A protein surface that sets a charged carboxylate beside nonpolar side chains poses a particular chemical problem. Covering the nonpolar groups is favorable, but taking water away from the charge is costly unless the binder supplies hydrogen bonds in its place. Such a site occurs on an NmrA-like domain-containing protein from Dothideomycetes incertae sedis, and the binder here is a nanobody. Every structure and every effect on binding described below comes from computation, not measurement.

The target sequence, which may be one domain of the protein, is: MISTVSGPPQLALIKASVNAGVRRFAPAEFEGPPSLRQNNDPLDRGRASALAYLQHYRSYFEATTVFVCGVLYERFQPGGLAAGRLGSSTGVGQEGHYILDLRYMTAQVPAYDSANNPSYVCMTAAQDAARLVVAALDMPTWPAEFRMCGERLKVYDLVSIARSVRGREFYTEPTVESAQTLKYKASLASTQAEQLRLHNLAATADGQHDFADANLNSFFPHIRMTRFRDWLAAAWAGVP

The starting nanobody is: EVQLVESGGGLVQAGGSLRLSCVASGIDFFKSYFAWYRQPPGNERDWVATIGLRSTYYADSVKGRFTVSRDNAKNTLYLQMNSLEPEDTATYYCWDMLNDIWGQGTLVTVSS

Here is the predicted structure of the unmutated complex.
Amino acid sequence: MISTVSGPPQLALIKASVNAGVRRFAPAEFEGPPSLRQNNDPLDRGRASALAYLQHYRSYFEATTVFVCGVLYERFQPGGLAAGRLGSSTGVGQEGHYILDLRYMTAQVPAYDSANNPSYVCMTAAQDAARLVVAALDMPTWPAEFRMCGERLKVYDLVSIARSVRGREFYTEPTVESAQTLKYKASLASTQAEQLRLHNLAATADGQHDFADANLNSFFPHIRMTRFRDWLAAAWAGVP
Amino acid sequence: EVQLVESGGGLVQAGGSLRLSCVASGIDFFKSYFAWYRQPPGNERDWVATIGLRSTYYADSVKGRFTVSRDNAKNTLYLQMNSLEPEDTATYYCWDMLNDIWGQGTLVTVSS
């Protein structure tokens, strides 16, 4: 079973899978390693509880794993995650809400971590992630964590990629942020939606979406990963 | 402990064939996931072939010429290499991907 639900329905699905004799289970995919999440993380959406349930039933399942796919490229497409029917019902994946607004050429860039080092992000195209997940079914035994990465990028380099793909300058100077500044701005946000958006940027700045080992890529080297620049160019082709 | 031992390498003329073997010990062979890699002289290791539960996968450079297989009763992984070319000259390694264990390698030399 490869789950696409989160929160309390995920917990019910795990219990039902045990009762129905399902022997292999993976919860809904993660944008970063679960070990990087904090208790009561507003971005968690019930994933910590799901992992605890899977650990409780560990001897029952023949295989369990977590798929870590990085940030989806589709956050940057026209229409955002919703255009591809991706993401949760929370609405957090709207066009222009994560780092770059490619339609209006503005940017809020989580460029530095809490130690003032440049931030990196692992990102993957949803279609490439799906190919790697399906390929993982061919493995007789699953490691505790499958990590995949289409491309690891310095977060600030997204600015130059956006400029090149759109062929135009930013409307205003891109805002360069640190994790500390983003957390402060999140504490002042007047809506929950804006607070979650800024927390997601702060998570990227602090490396919660950065990981060095993409083991799943190594297991299936014949699956060619799409580079972000090429994907983004295709997604915005013919868009004014 | 987990060990992988490659054998079957040697000198062969272009157009010839070789069959490499990789014998595994200290593991549940049926539950592991295996690949062949090769390292040409002075170069990095390149992926050659992978064998899963249901499917085999090949690098474009060897597709149609090489066949990977396994014998679970003998704990042995095979690489059948046909229509060999001088560019196939390399040390060939097997890799247990689940346990991250490499064999010592077996040298294949293809003369023109």

Numbering is sequential along each chain and follows no antibody scheme. In the starting model, the nanobody's CDR2 loop meets target Asp138 through the backbone of Leu53, Arg54 and Ser55 and the side chain of Tyr57. Tyr33 of CDR1 lies against target Met139, Pro140, Phe219 and Phe220, and framework Trp47 covers target Pro221 and His222. In CDR3, Met97 rests on target Phe219 and Leu98 on target Thr141. All mutations are in the nanobody. Each trial is built on and compared with the reference, the best design so far.

Trial 1, S32L+G52S, underperforms the starting design in silico by a wide margin. Ser32 in CDR1 only grazes target Pro140, and Gly52 in CDR2 only grazes target Asp138. With both enlarged, the nanobody cannot be placed reliably. Crowding is plausible, but the two effects cannot be separated.

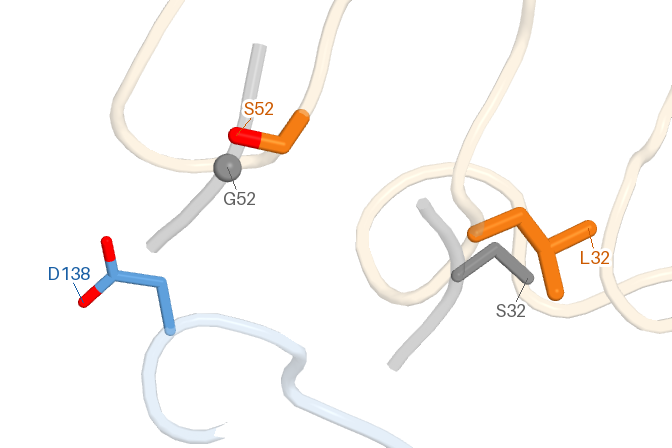
G52S and S32L near target Asp138, with old side chains in gray, new ones in orange and target residues in blue. Here and below, any dashes link polar atoms that lie close in one sampled model; the discussion ignores those that don't recur across predictions.

Trial 2, K31V+Y57R, is predicted to bind far more weakly and yields no dependable complex. Lys31 in CDR1 bonds to target Thr141 through its backbone, which valine could in principle also do. Tyr57 hydrogen-bonds to target Asp138 while lying against Phe220 and His222. Arginine offers a complementary charge but lacks the aromatic ring, a possible cause that this pair does not isolate.

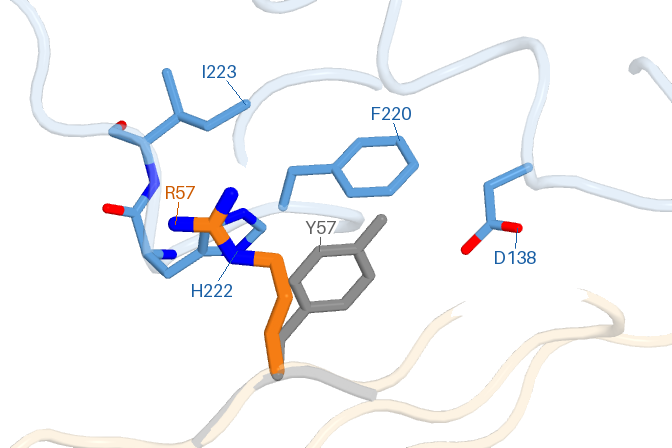
Y57R, laid onto the reference pose, with target Asp138, Phe220, His222 and Ile223.

In trial 3, Y57T alone underperforms severely in silico, again without a reliable binding mode. Threonine keeps a hydroxyl but holds it close to the backbone. It probably can neither reach target Asp138 nor cover Phe220 and His222 as tyrosine does.

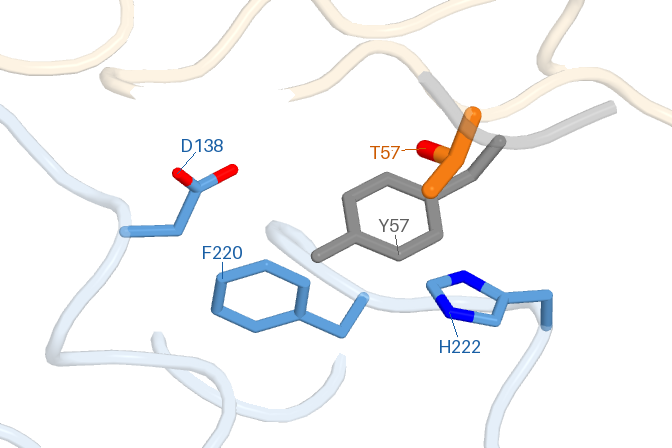
Y57T with target Asp138, Phe220 and His222.

Trial 4, Y33L, leaves predicted binding about unchanged. Leucine keeps the contacts with target Met139 and Phe219 and gives up those with Pro140 and Phe220, while the nanobody's Leu98 now reaches Met139. An aliphatic side chain appears adequate for this nonpolar patch, but with no gain the starting design remains the reference.

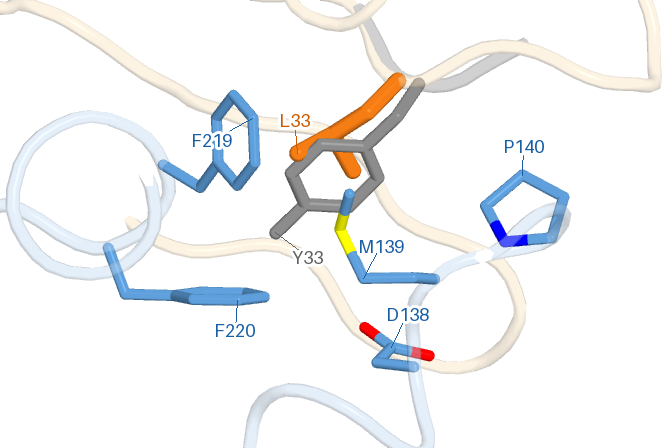
Y33L among target Asp138, Met139, Pro140, Phe219 and Phe220.

Trial 5, S55T+M97A, is predicted to bind much more tightly. Thr55 preserves the backbone hydrogen bond to target Asp138, and Ala97 still touches target Phe219 despite its small size. The new contacts arise elsewhere: Tyr33 hydrogen-bonds to the backbone of target Phe219, and Leu98 extends onto target Met139 and Pro143. Shortening residue 97 may let its neighbors settle closer, or branched threonine may steady CDR2; neither mutation can be credited alone. Both are carried forward in the new reference.

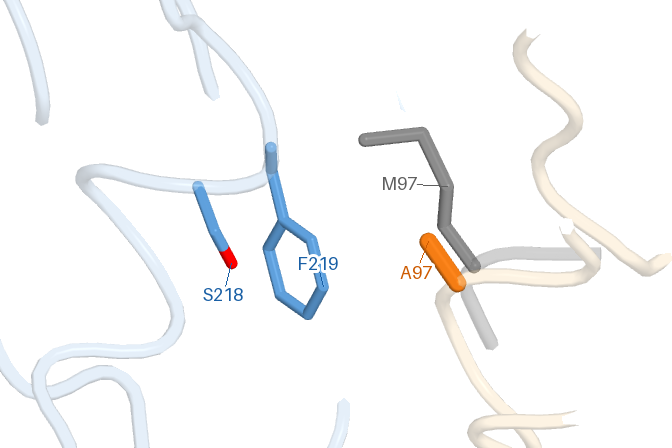
M97A beside target Ser218 and Phe219.

With Y57W, trial 6 falls far below this reference in silico, and no trustworthy complex emerges. Tryptophan is aromatic and can donate a hydrogen bond, but it is wider than tyrosine and its donor points in a different direction. Spanning target Asp138, Phe220 and His222 seems to require a particular geometry as well as a ring.

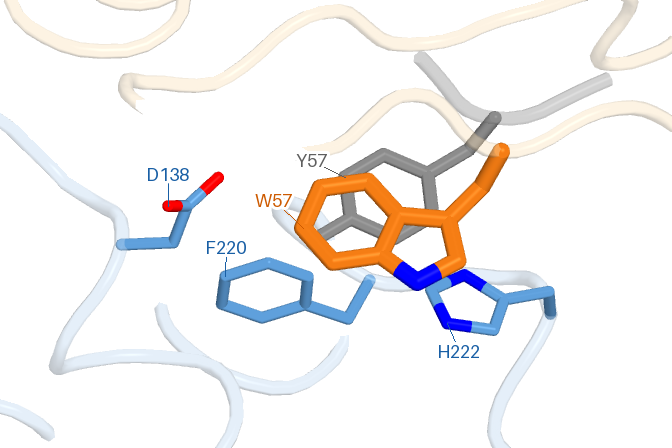
Y57W with target Asp138, Phe220 and His222.

Trial 7, G52I, is predicted to bind far more weakly, with no well-defined placement. Glycine makes almost no contact with target Asp138, yet it directly precedes the residues whose backbone holds that carboxylate. A side chain here may crowd the site or distort the loop, which would also fit the result with serine in trial 1.

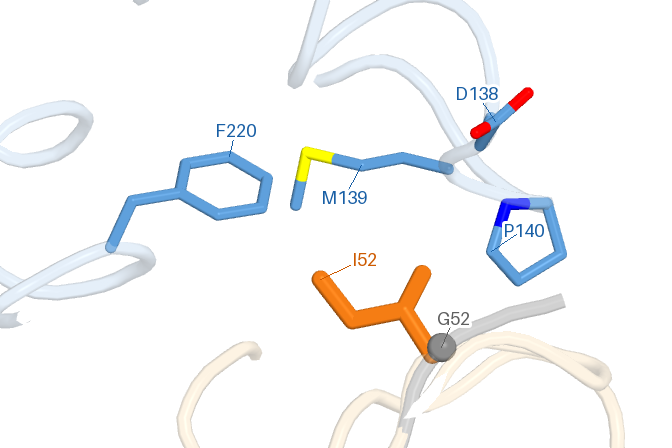
G52I with target Asp138, Met139, Pro140 and Phe220.

The pair in trial 8, L53R+Y57Q, greatly underperforms in silico. In the reference, Leu53 bonds to target Asp138 through its backbone and lies against Asp138, Met139 and Pro140. Arginine brings a charge to this largely nonpolar contact, while glutamine removes the ring at 57. No reliable complex remains to show which matters more.

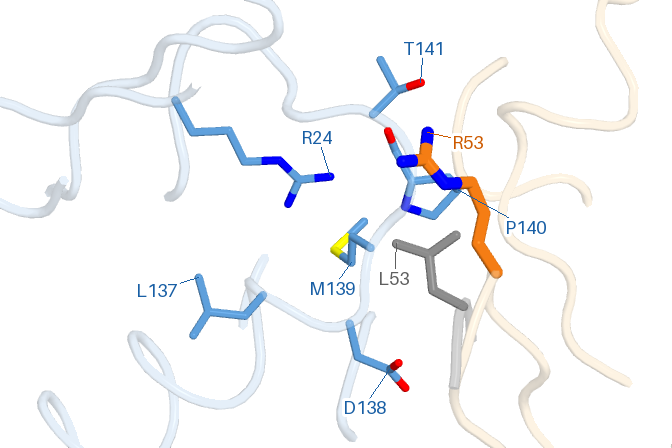
L53R, laid onto the reference pose, with target Arg24 and Leu137 through Thr141.

For trial 9, S32I+L98N, predicted binding is much weaker and the docking is uncertain. Leu98 had covered target Met139, Thr141, Pro143 and Phe219, a mostly hydrophobic surface that should suit asparagine poorly. Isoleucine also adds bulk where Ser32 only brushed target Pro140, so either mutation could be responsible.

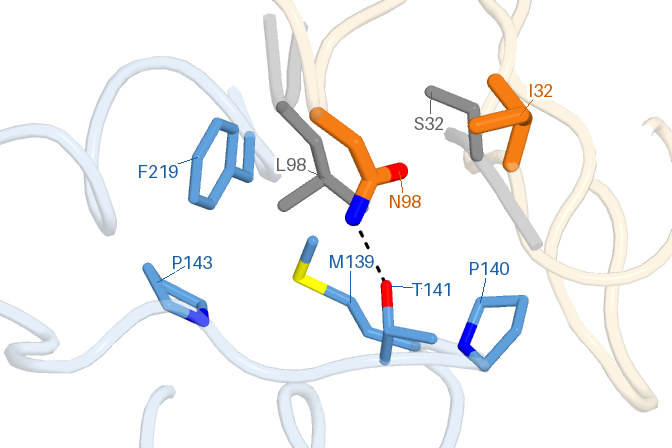
L98N and S32I with target Met139, Pro140, Thr141, Pro143 and Phe219.

Trial 10, F30N, underperforms the reference in silico. Both the old and the new residue at this CDR1 position have only marginal contact with target Pro140, so the contacts do not explain the loss. Phenylalanine may help shape the loop itself.

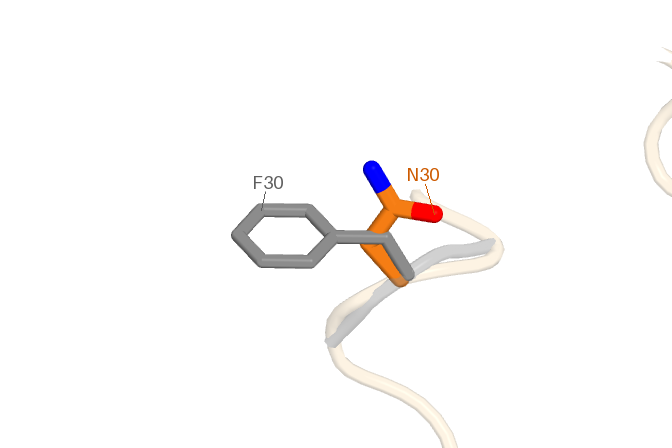
F30N, with no target residue close enough to be drawn.

Trial 11, Y33S+Y57N, is predicted to bind far more weakly. Ser33 still touches target Met139 and Phe219 but loses Phe220 and the hydrogen bond to the Phe219 backbone. Asn57 touches and hydrogen-bonds to target His222 but releases Asp138 and Phe220, and Leu98 comes away from target Met139. Neither smaller residue covers Phe220, and the new polar contact apparently cannot repay the combined losses.

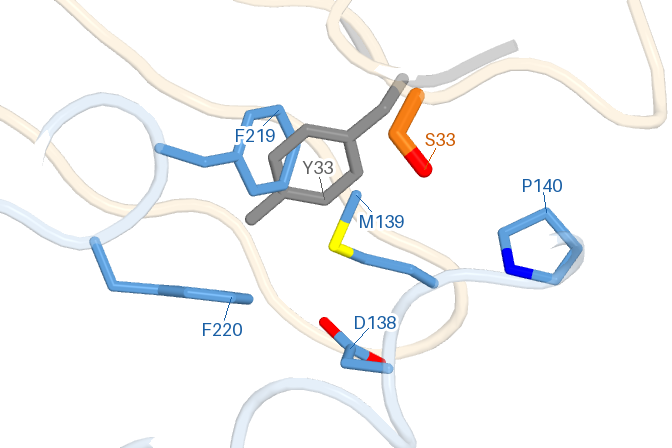
Y33S among target Asp138, Met139, Pro140, Phe219 and Phe220.

Trial 12 applies Y33L to the reference carrying Thr55 and Ala97, and it outperforms that reference in silico. Leu33 rests on target Met139 and Phe220, giving up tyrosine's packing and hydrogen bond with Phe219. The nanobody's Trp95, in CDR3, now meets Phe219, and Lys31 gains a backbone-to-backbone hydrogen bond with target Thr141, although Leu53 and Leu98 lose touch with Met139. The smaller side chain may allow the loops to seat differently. Since the same mutation was neutral in trial 4, its value appears to depend on the changes at 55, 97 or both. Leu33 joins the reference.

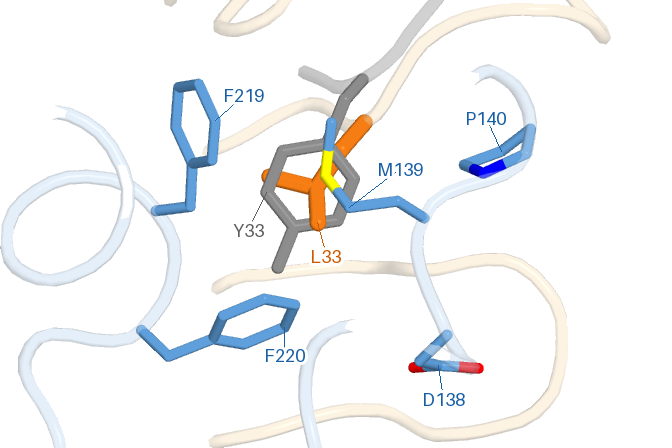
Y33L in the Thr55 and Ala97 background, among target Asp138, Met139, Pro140, Phe219 and Phe220.

In trial 13, Y57D is predicted to bind far more weakly, and no credible complex forms. Aspartate removes the ring that lay against target Asp138, Phe220 and His222. It also replaces a hydrogen-bond donor with a negative charge that Asp138 would be expected to repel.

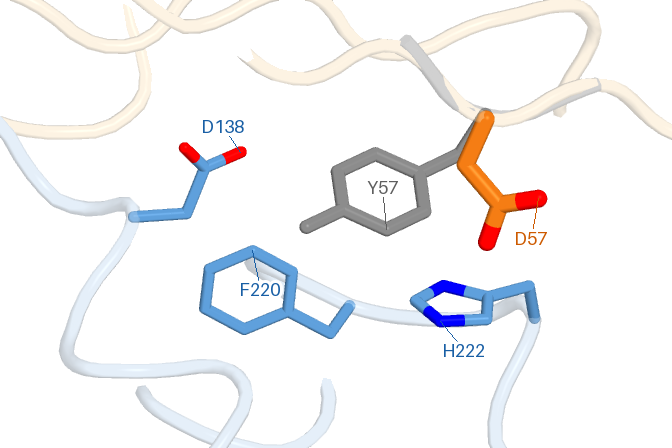
Y57D, laid onto the reference pose, with target Asp138, Phe220 and His222.

Trial 14, L53Y, underperforms heavily in silico. Tyrosine retains the packing on target Asp138 and Pro140 and the bond to the Asp138 backbone, but the bond from this residue's backbone to the carboxylate disappears. Lys31 also loses its backbone-to-backbone bond with target Thr141, while Leu33 gains contact with target Phe219. The larger ring probably shifts the loops enough to spoil hydrogen bonds that need precise alignment.

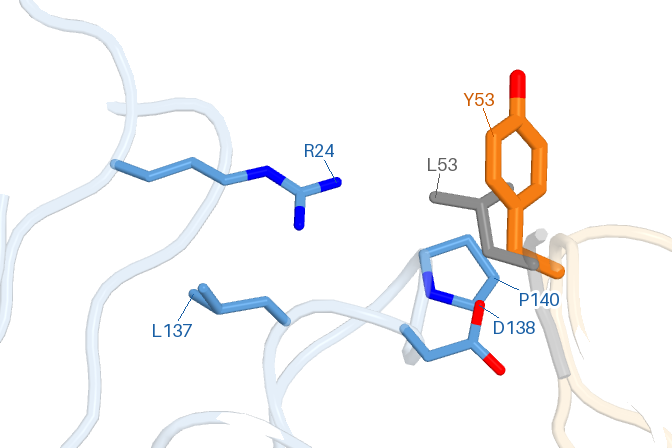
L53Y with target Arg24, Leu137, Asp138 and Pro140.

Much weaker binding is predicted for trial 15, R54E+A97L, which cannot be positioned with confidence. Arg54 bonds to target Asp138 through its backbone, but glutamate would still bring a like charge near that carboxylate. Leucine restores bulk where alanine sits against target Phe219. Repulsion and crowding are both possible causes.

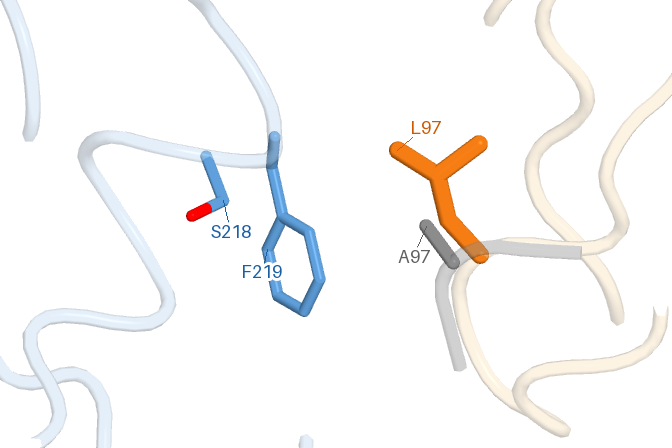
A97L beside target Ser218 and Phe219.

Trial 16, Y57G, underperforms the reference in silico by a large margin and has no reliable binding mode. Glycine removes both the hydrogen bond to target Asp138 and the cover over Phe220 and His222. Because it adds neither bulk nor charge, the result suggests that tyrosine's own contacts are what this position needs.

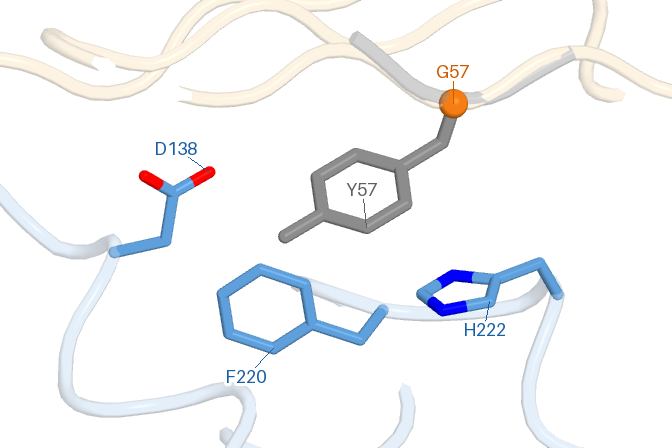
Y57G, laid onto the reference pose, with target Asp138, Phe220 and His222.

The best design overall is that of trial 12, Y33L+S55T+M97A relative to the start. It has a confidently modelled interface and is predicted to bind much more tightly than the starting nanobody.

Its sequence is: EVQLVESGGGLVQAGGSLRLSCVASGIDFFKSLFAWYRQPPGNERDWVATIGLRTTYYADSVKGRFTVSRDNAKNTLYLQMNSLEPEDTATYYCWDALNDIWGQGTLVTVSS

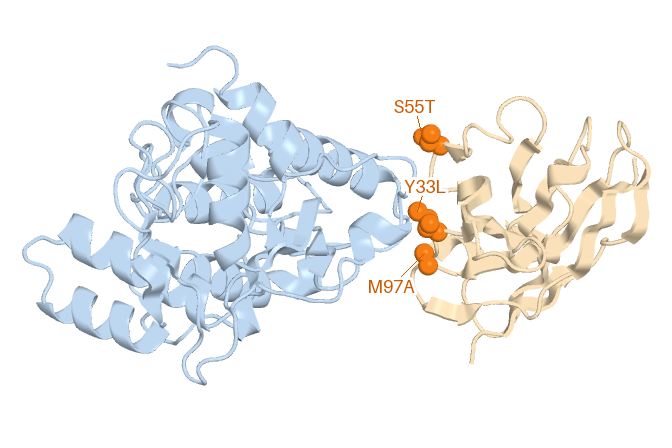
The whole final complex, with the target in pale blue, the nanobody in pale orange and the side chains that differ from the start as orange spheres.

For this target, the predictions favor a binder that surrounds Asp138 with hydrogen-bond donors and covers the neighboring nonpolar surface with closely fitting side chains. The backbone of nanobody residues 53 to 55 supplies such donors, with glycine preferred at 52 and leucine at 53. The strongest preference is for Tyr57, whose hydroxyl reaches target Asp138 while its ring covers Phe220 and His222. Leu33 suits target Met139 and Phe220 once Thr55 and Ala97 are present, with Ala97 and Trp95 against target Phe219. Lys31, through its backbone, and Leu98 meet target Thr141, while Trp47 covers target Pro221 and His222, although neither tryptophan was varied.

The predictions disfavor replacing Tyr57, enlarging residue 52, placing tyrosine at 53 and exchanging Phe30 for asparagine. Paired mutations argue more tentatively against bulk at 32 or 97, a positive charge at 53, a negative charge at 54 and small polar side chains at 33 or 98.